The target is an ABC transporter Uup C-terminal domain-containing protein, possibly just one domain of it: MNKDRRKMIQDIRDQLIDLQTEIEDIKDEEQEAYDNLPESLQDGEKGEKMTDAVDNLDSAYSSLEDAIGYLDEAIQ

The starting binder is an antibody Fv with heavy and light variable domains: VH: QVQLQESGPGLVAPSQSLSITCTVSGFSLTSYAVNWVRQPPGKGLEWLGMILKLGSTKYNSALKSRLSISKDNSKSQVFLKMNSLHTDDTARYYCARIERSSLDYWGQGTTVTVSS VL: DIVLTQSPASLSASVGETVTITCRASGNAGDYLAWYQQKQGKSPQLLVYYADNLEDGVPSRFSGSGSGTQYSLKINSLQPDDFGSYYCQHYYKGVTFGGGTKLEIK

The two are predicted to dock like this:
């Protein structure tokens, strides 16, 4: 890995870390919005869609963690 | 020229709220995250939190319940609010830009004294 | 969260000496490690980013090194202007600082 490519990967990795942080915040906001719903809406279609979104955002977070790890290994 | 400048109240009474404004120039708040850091007299640096490009925030977990960070991209301003002030909150407060996992530009800081 | 432990907490040295300040991370910090100099009454200034990259305008007598859990800042041939406090810092979804090292003239 030459110096220029290493720096490019470091920049990409840093951007992914920041985006992962923003995804986590969006996930937490959706969870909070769900928690504040009346029970009738929590148990309905809206609540189910919100919990599905939280689950998928959590999965996206985990996939980004893996990608960041691979970039760290690539620049060694 | 990248510059950051803090503006705060100077003296604040305990139990009140602190509001500090960071005005930036030479870069866009849509392109860089900004961090808040404080330093009590004679002590080390303590990270308070940050606001990211898209507006998400992260906070020092020990202080999270008292902190709020926001920004106005069009005015190039970042805002720090801290509630329920205690004398231990006496410090110099800095805003700083982050790039390459590092705080590459810092404001000169503003001193806040929490006293009766 | 990663905790950074700096050593020594304070250090006395003479102009012309070479000193090394260490930063120990509680877990693998990778290259997410930076070093700052703070002169009394001034804002911190970035010296080193990505563990071993010298910030533009910083004299080449400063160098950073390390990986994993062990990092060092080396200052060759100390100048009068180098006395002050030094901090290491880690970034990963937030910022952590070391406790600082005060470098004083002997």
């Amino acid at each position: 890995m030459n110096k220029d490519r290493r720096k490019m990967i470091q920049d990409i990795r840093d951007q992914l870390i920041d985006l992962q942080t923003e995804i986590e915040d969006i996930k937490d906001e959706e969870q909070e919005a769900y928690d504040n719903l009346p029970e009738s809406l929590q148990d309905g279609e809206k609540g189910e869609k919100m919990t599905d979104a939280v689950d998928n955002l959590d999965s996206a977070y985990s996939s980004l963690e893996d990608a960041i790890g691979y970039l760290d290994e690539a620049i060694q | 020229q990248v510059q950051l400048q803090e503006s705060g109240p100077g003296l604040v009474a305990p139990s009140q709220s602190l509001s500090i404004t960071c005005t930036v120039s030479g870069f866009s708040l849509t392109s860089y995250a900004v961090n808040w850091v404080r330093q009590p007299p004679g002590k080390g640096l303590e990270w308070l939190g940050m606001i990211l490009k898209l507006g998400s925030t992260k906070y020092n977990s020990a202080l999270k319940s008292r902190l709020s960070i926001s920004k106005d991209n069009s005015k190039s301003q970042v805002f720090l609010k801290m509630n329920s002030l205690h004398t231990d909150d006496t410090a110099r407060y800095y805003c700083a830009r982050i790039e390459r996992s590092s705080l590459d530009y810092w404001g000169q800081g503003t001193t806040v004294t929490v006293s009766s | 969260d990663i905790v950074l432990t700096q050593s020594p907490a304070s250090l006395s040295a003479s102009v012309g000496e070479t000193v090394t300040i260490t930063c120990r991370a509680s877990g693998n910090a990778g290259d997410y490690l930076a070093w700052y100099q703070q002169k009394q009454g001034k804002s911190p200034q970035l010296l080193v980013y990505y563990a071993d990259n010298l910030e533009d305008g910083v004299p080449s007598r400063f160098s950073g090194s390390g990986s994993g859990t062990q990092y060092s800042l080396k200052i060759n041939s100390l100048q009068p202007d180098d006395f002050g406090s030094y901090y290491c810092q880690h970034y990963y979804k937030g910022v952590t600082f070391g406790g600082g090292t005060k470098l004083e003239i002997k």

The site is helical and largely acidic. CDR-H2 sits over target Asp18, Thr21, Glu22, Glu24 and Asp25, while CDR-H3 reaches Asp14. The light chain covers the stretch from Lys7 to Gln20, along with Tyr61, Glu65 and Asp72. Binder residues carry H: or L: and are numbered sequentially along each chain; unprefixed residues belong to the target. All structures and binding effects here are computed, not measured. Each step modifies the template, meaning the best design so far.

Step 1 makes the swap L:G30M in CDR-L1, and the modelled interaction is essentially unchanged. Glycine has no stable partner, whereas methionine rests against Asp72. Meanwhile L:Tyr32 loses its contacts with Asp72, so the gain and loss may cancel.

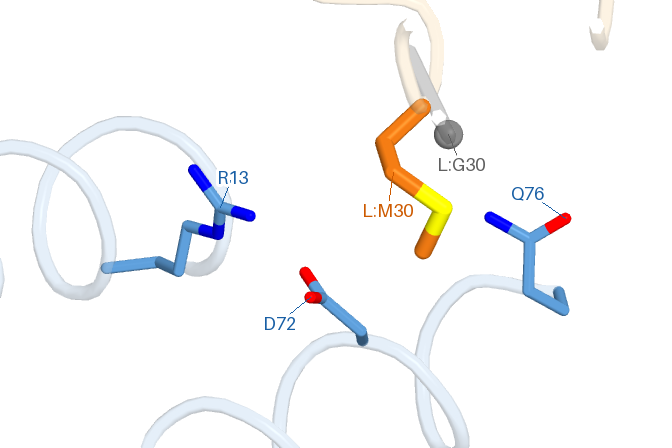
L:G30M near Arg13, Asp72 and Gln76, with the old side chain gray, the new one orange and target residues blue. Each close-up shows one of several predicted models, with close polar atoms joined by dashes; the text follows the consensus of the predictions, so the two can differ.

Step 2 tries L:Y32F in the same loop, and the modelled interface holds level. Removing the hydroxyl costs hydrogen bonds to Arg13 and Asp72, but the ring still lies against Arg13 and Ile17. Those bonds appear to add little net benefit.

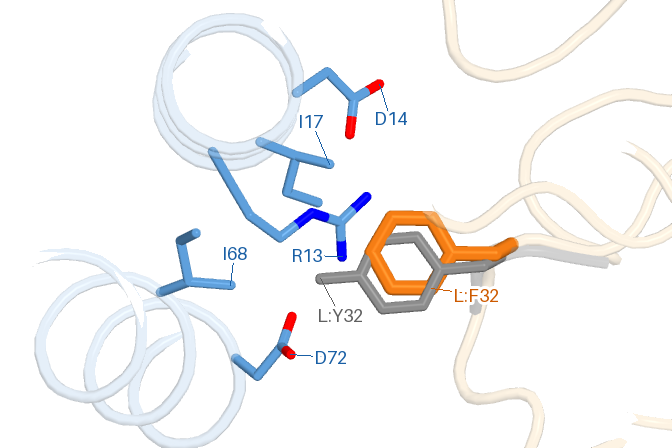
L:Y32F among Arg13, Ile17 and Asp72.

Step 3 pairs H:K58R in CDR-H2 with L:Y91K in CDR-L3, and the modelled interaction gets stronger. H:Arg58 keeps the lysine's contact with Thr21 and salt bridge to Glu24, and its broader charged group also reaches Asp25. L:Lys91 replaces a hydrogen bond to Asp18 with salt bridges to Asp14 and Asp18. Both swaps plausibly suit the acidic surface, though neither can be credited alone. Both enter the template.

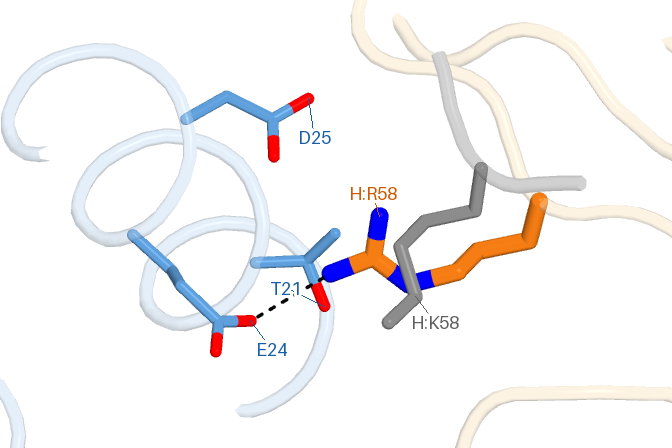
H:K58R beside Thr21, Glu24 and Asp25.

Step 4 combines H:L54I in CDR-H2 with L:Y32F, and the modelled interface deteriorates. Isoleucine retains leucine's contacts with Glu22 and adds Ile26, while phenylalanine retains Gln10 and Arg13 and adds Ile75. However, H:Ser56 loses its hydrogen bonds to Glu22, and H:Arg100 comes near the like charge of Lys7. Since L:Y32F is neutral on the earlier template, branching close to the H:54 backbone may be the problem, but this pair does not establish that.

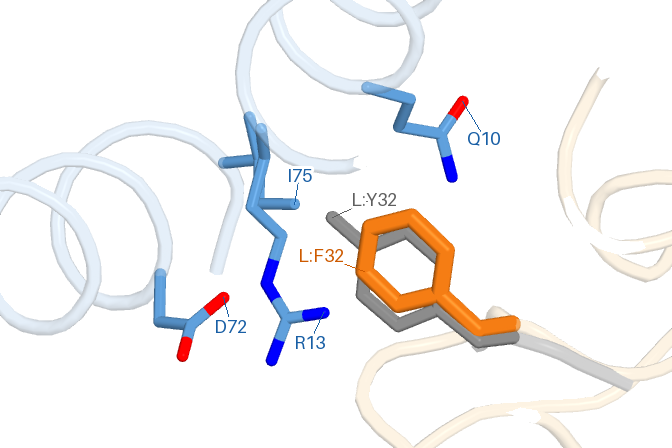
L:Y32F with Gln10, Arg13, Asp72 and Ile75.

Step 5 introduces H:R58N and, in CDR-H3, H:S101R, with no clear change in the modelled interaction. The shorter asparagine gives up Thr21 and the salt bridges to Glu24 and Asp25. Where serine hydrogen-bonds to Asp14, H:Arg101 pairs with Asp14 and Asp18 and leans on Ile17. A gain in one loop may offset a loss in the other. Neither swap is kept.

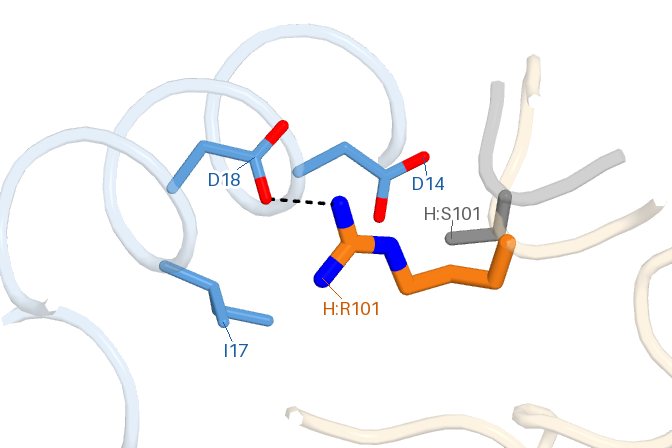
H:S101R near Asp14, Ile17 and Asp18.

In step 6, H:R100F in CDR-H3 and L:Y92F in CDR-L3 leave the modelled interface about as good as before. H:Phe100 touches Asp11 in place of a salt bridge, and L:Phe92 keeps Ile17 but loses Arg13. H:Arg58 also trades Glu24 for Asp18, suggesting that this acidic face offers alternative pairings. The template stands.

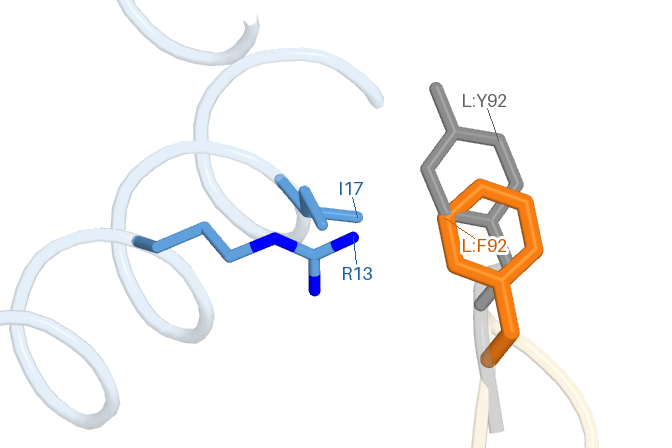
L:Y92F beside Arg13 and Ile17.

Step 7 repeats L:G30M on the current template, and the modelled interaction again stays level. Methionine adds a contact with Asp72, this time with nothing lost elsewhere. A nonpolar side chain against a carboxylate probably offers little, and glycine stays.

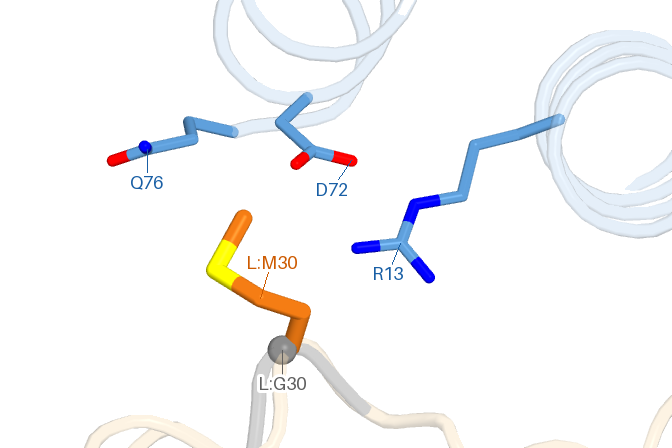
L:G30M with Arg13, Asp72 and Gln76.

With L:Y50W in CDR-L2, step 8 makes the modelled interaction weaker. Tyrosine lies along Lys7, Gln10 and Asp11, hydrogen-bonding to Asp11 and the Gln10 backbone. Tryptophan touches Gln10, Asp11 and Asp14 but makes neither bond. The salt bridges from H:Arg100 to Asp11 and L:Lys91 to Asp14 also disappear, so the larger ring seems to disrupt a shared polar network.

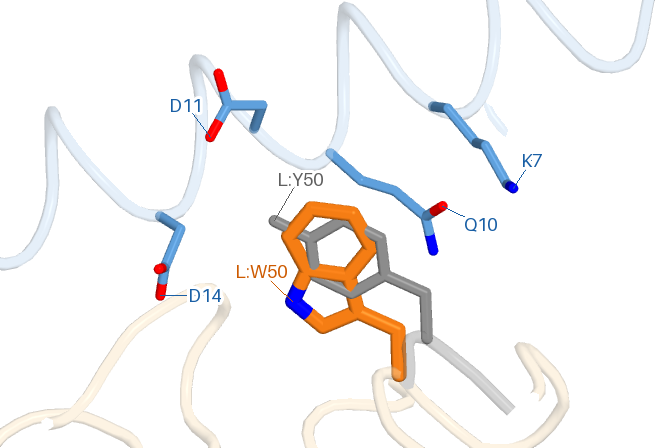
L:Y50W among Lys7, Gln10, Asp11 and Asp14.

Step 9 joins the reversion H:R58K to L:Y50R, and the modelled interface deteriorates. Lysine only grazes Thr21 and Glu24, without arginine's salt bridges. L:Arg50 forms bridges to Asp11 and Asp14 but gives up tyrosine's bond to the Gln10 backbone. L:Lys91 and the H:Ser101 backbone both lose Asp14, so the new charge may be competing for an occupied partner. Either swap could account for the decline.

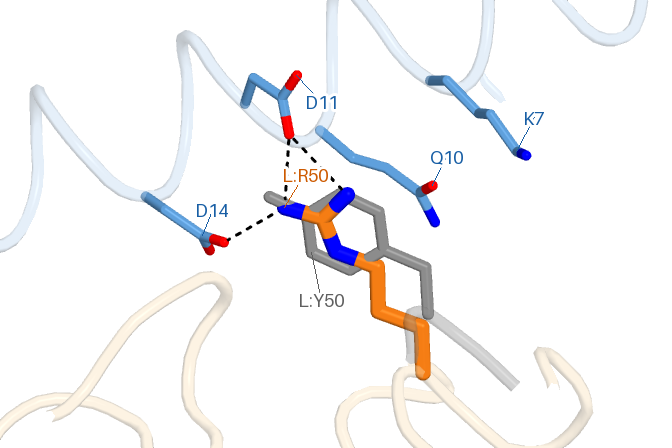
L:Y50R among Lys7, Gln10, Asp11 and Asp14.

Step 10 makes H:R100H, and the modelled interaction is about equal to the template's. A hydrogen bond to Asp11 replaces the salt bridge, and H:Ser101 loses its backbone bond to Asp14. Together with step 6, this suggests that H:100 need not be charged, although arginine remains.

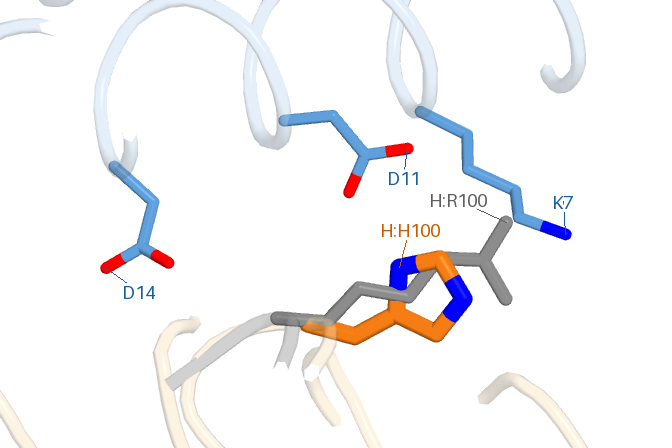
H:R100H near Lys7, Asp11 and Asp14.

Step 11, H:S56T in CDR-H2, has no appreciable effect on the modelled interface. Threonine preserves serine's packing and side-chain hydrogen bonds with Glu22 and Asp25, but lacks the backbone bond to Glu22. The extra methyl seems tolerated without helping, and the swap is not kept.

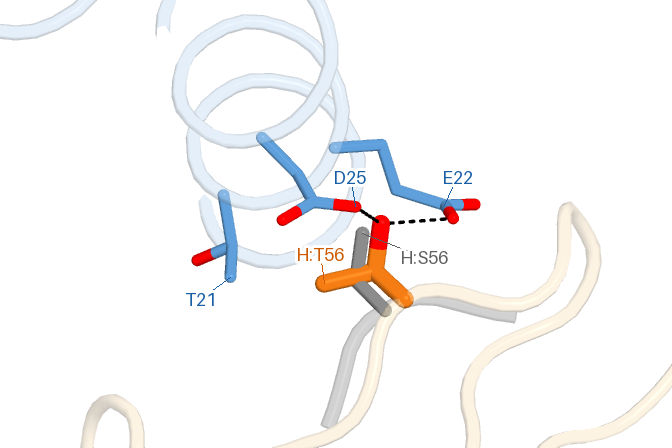
H:S56T beside Thr21, Glu22 and Asp25.

Step 12 makes L:D31G in CDR-L1, and the modelled interface improves. Both residues merely brush Gln10, so the contacts do not explain the result. Removing a negative charge near an acidic target could help, as could greater backbone freedom. Glycine joins the template.

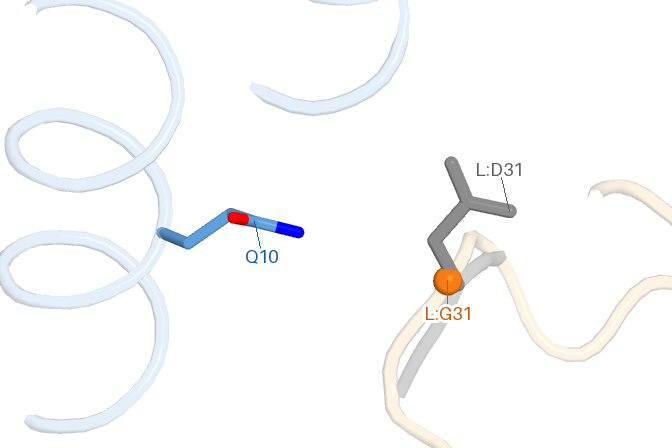
L:D31G near Gln10.

With H:S56A in step 13, the modelled interaction gets stronger. Alanine gives up the hydroxyl's bonds to Glu22 and Asp25, yet stays against both, keeps the backbone bond to Glu22 and adds contact with Thr21. Neighbouring H:Thr57 gains a backbone bond to Asp25. A smaller side chain than serine or threonine may let the loop settle closer. This swap is carried forward.

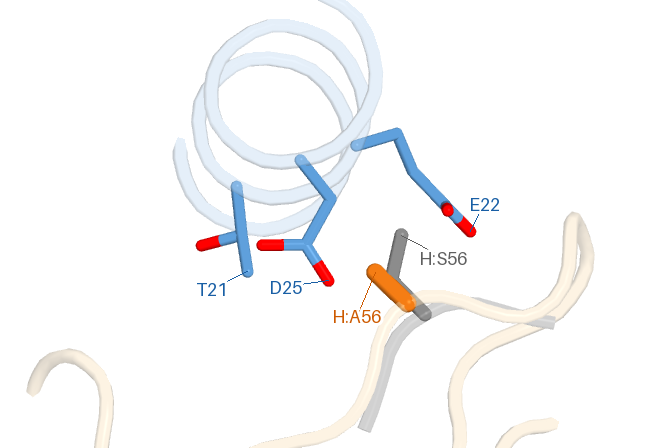
H:S56A beside Thr21, Glu22 and Asp25.

Step 14 places L:K93H in CDR-L3, leaving the modelled interaction much the same. Lysine hydrogen-bonds to Gln20 and Tyr61, while histidine bonds to Gln20 and Thr21 and rests against Ile17 and Gln20. The exchange looks even, and lysine stays.

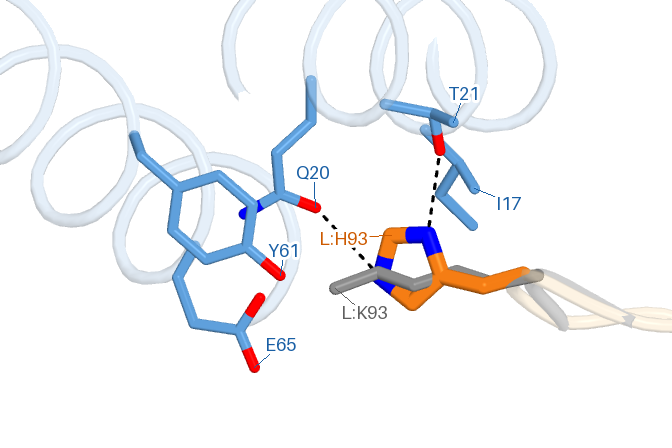
L:K93H with Ile17, Gln20, Thr21 and Tyr61.

Step 15 tries H:L54W, and the modelled interaction weakens. Tryptophan keeps leucine's packing and backbone bond with Glu22, but H:Thr57 and H:Arg58 both lose their hold on Asp25. The added bulk probably unsettles the rest of CDR-H2, and the template keeps leucine.

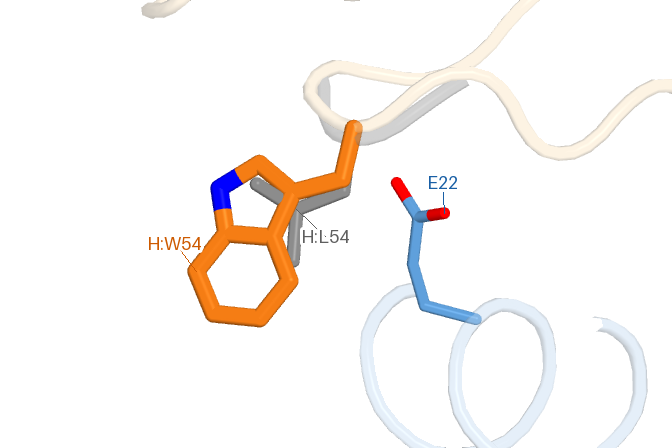
H:L54W beside Glu22.

The best design is the template from step 13, carrying H:S56A, H:K58R, L:D31G and L:Y91K. Its modelled interface is far better than the starting one and is predicted with confidence: VH: QVQLQESGPGLVAPSQSLSITCTVSGFSLTSYAVNWVRQPPGKGLEWLGMILKLGATRYNSALKSRLSISKDNSKSQVFLKMNSLHTDDTARYYCARIERSSLDYWGQGTTVTVSS VL: DIVLTQSPASLSASVGETVTITCRASGNAGGYLAWYQQKQGKSPQLLVYYADNLEDGVPSRFSGSGSGTQYSLKINSLQPDDFGSYYCQHKYKGVTFGGGTKLEIK

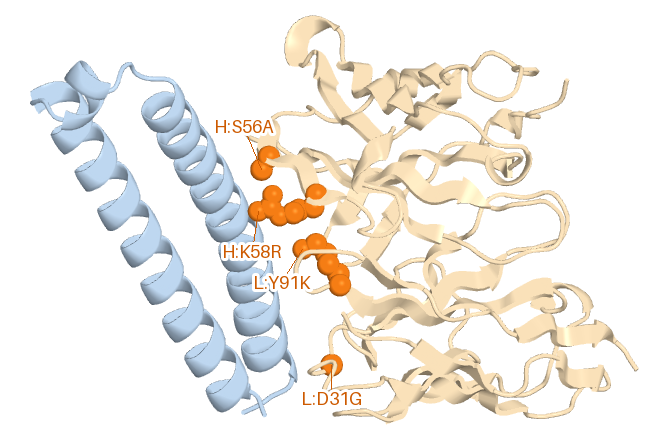
The final complex, with the target pale blue, the binder pale orange and side chains that differ from the start as orange spheres.

The predictions favor a binder that fits CDR-H2 closely against Thr21, Glu22 and Asp25 and anchors it with backbone hydrogen bonds. That means a small alanine at H:56 and leucine at H:54. They also favor the positive pair of H:Arg58, facing Glu24 and Asp25, and L:Lys91, facing Asp18. Tyrosine at L:50 supplies both a ring and a hydroxyl for Gln10 and Asp11, and glycine is preferred to aspartate at L:31. Positions L:30, L:93 and H:100 tolerate the swaps tried without benefiting. The models argue against tryptophan at H:54 or L:50, and give little reason to add contacts that displace a neighbour's hydrogen bonds or salt bridges.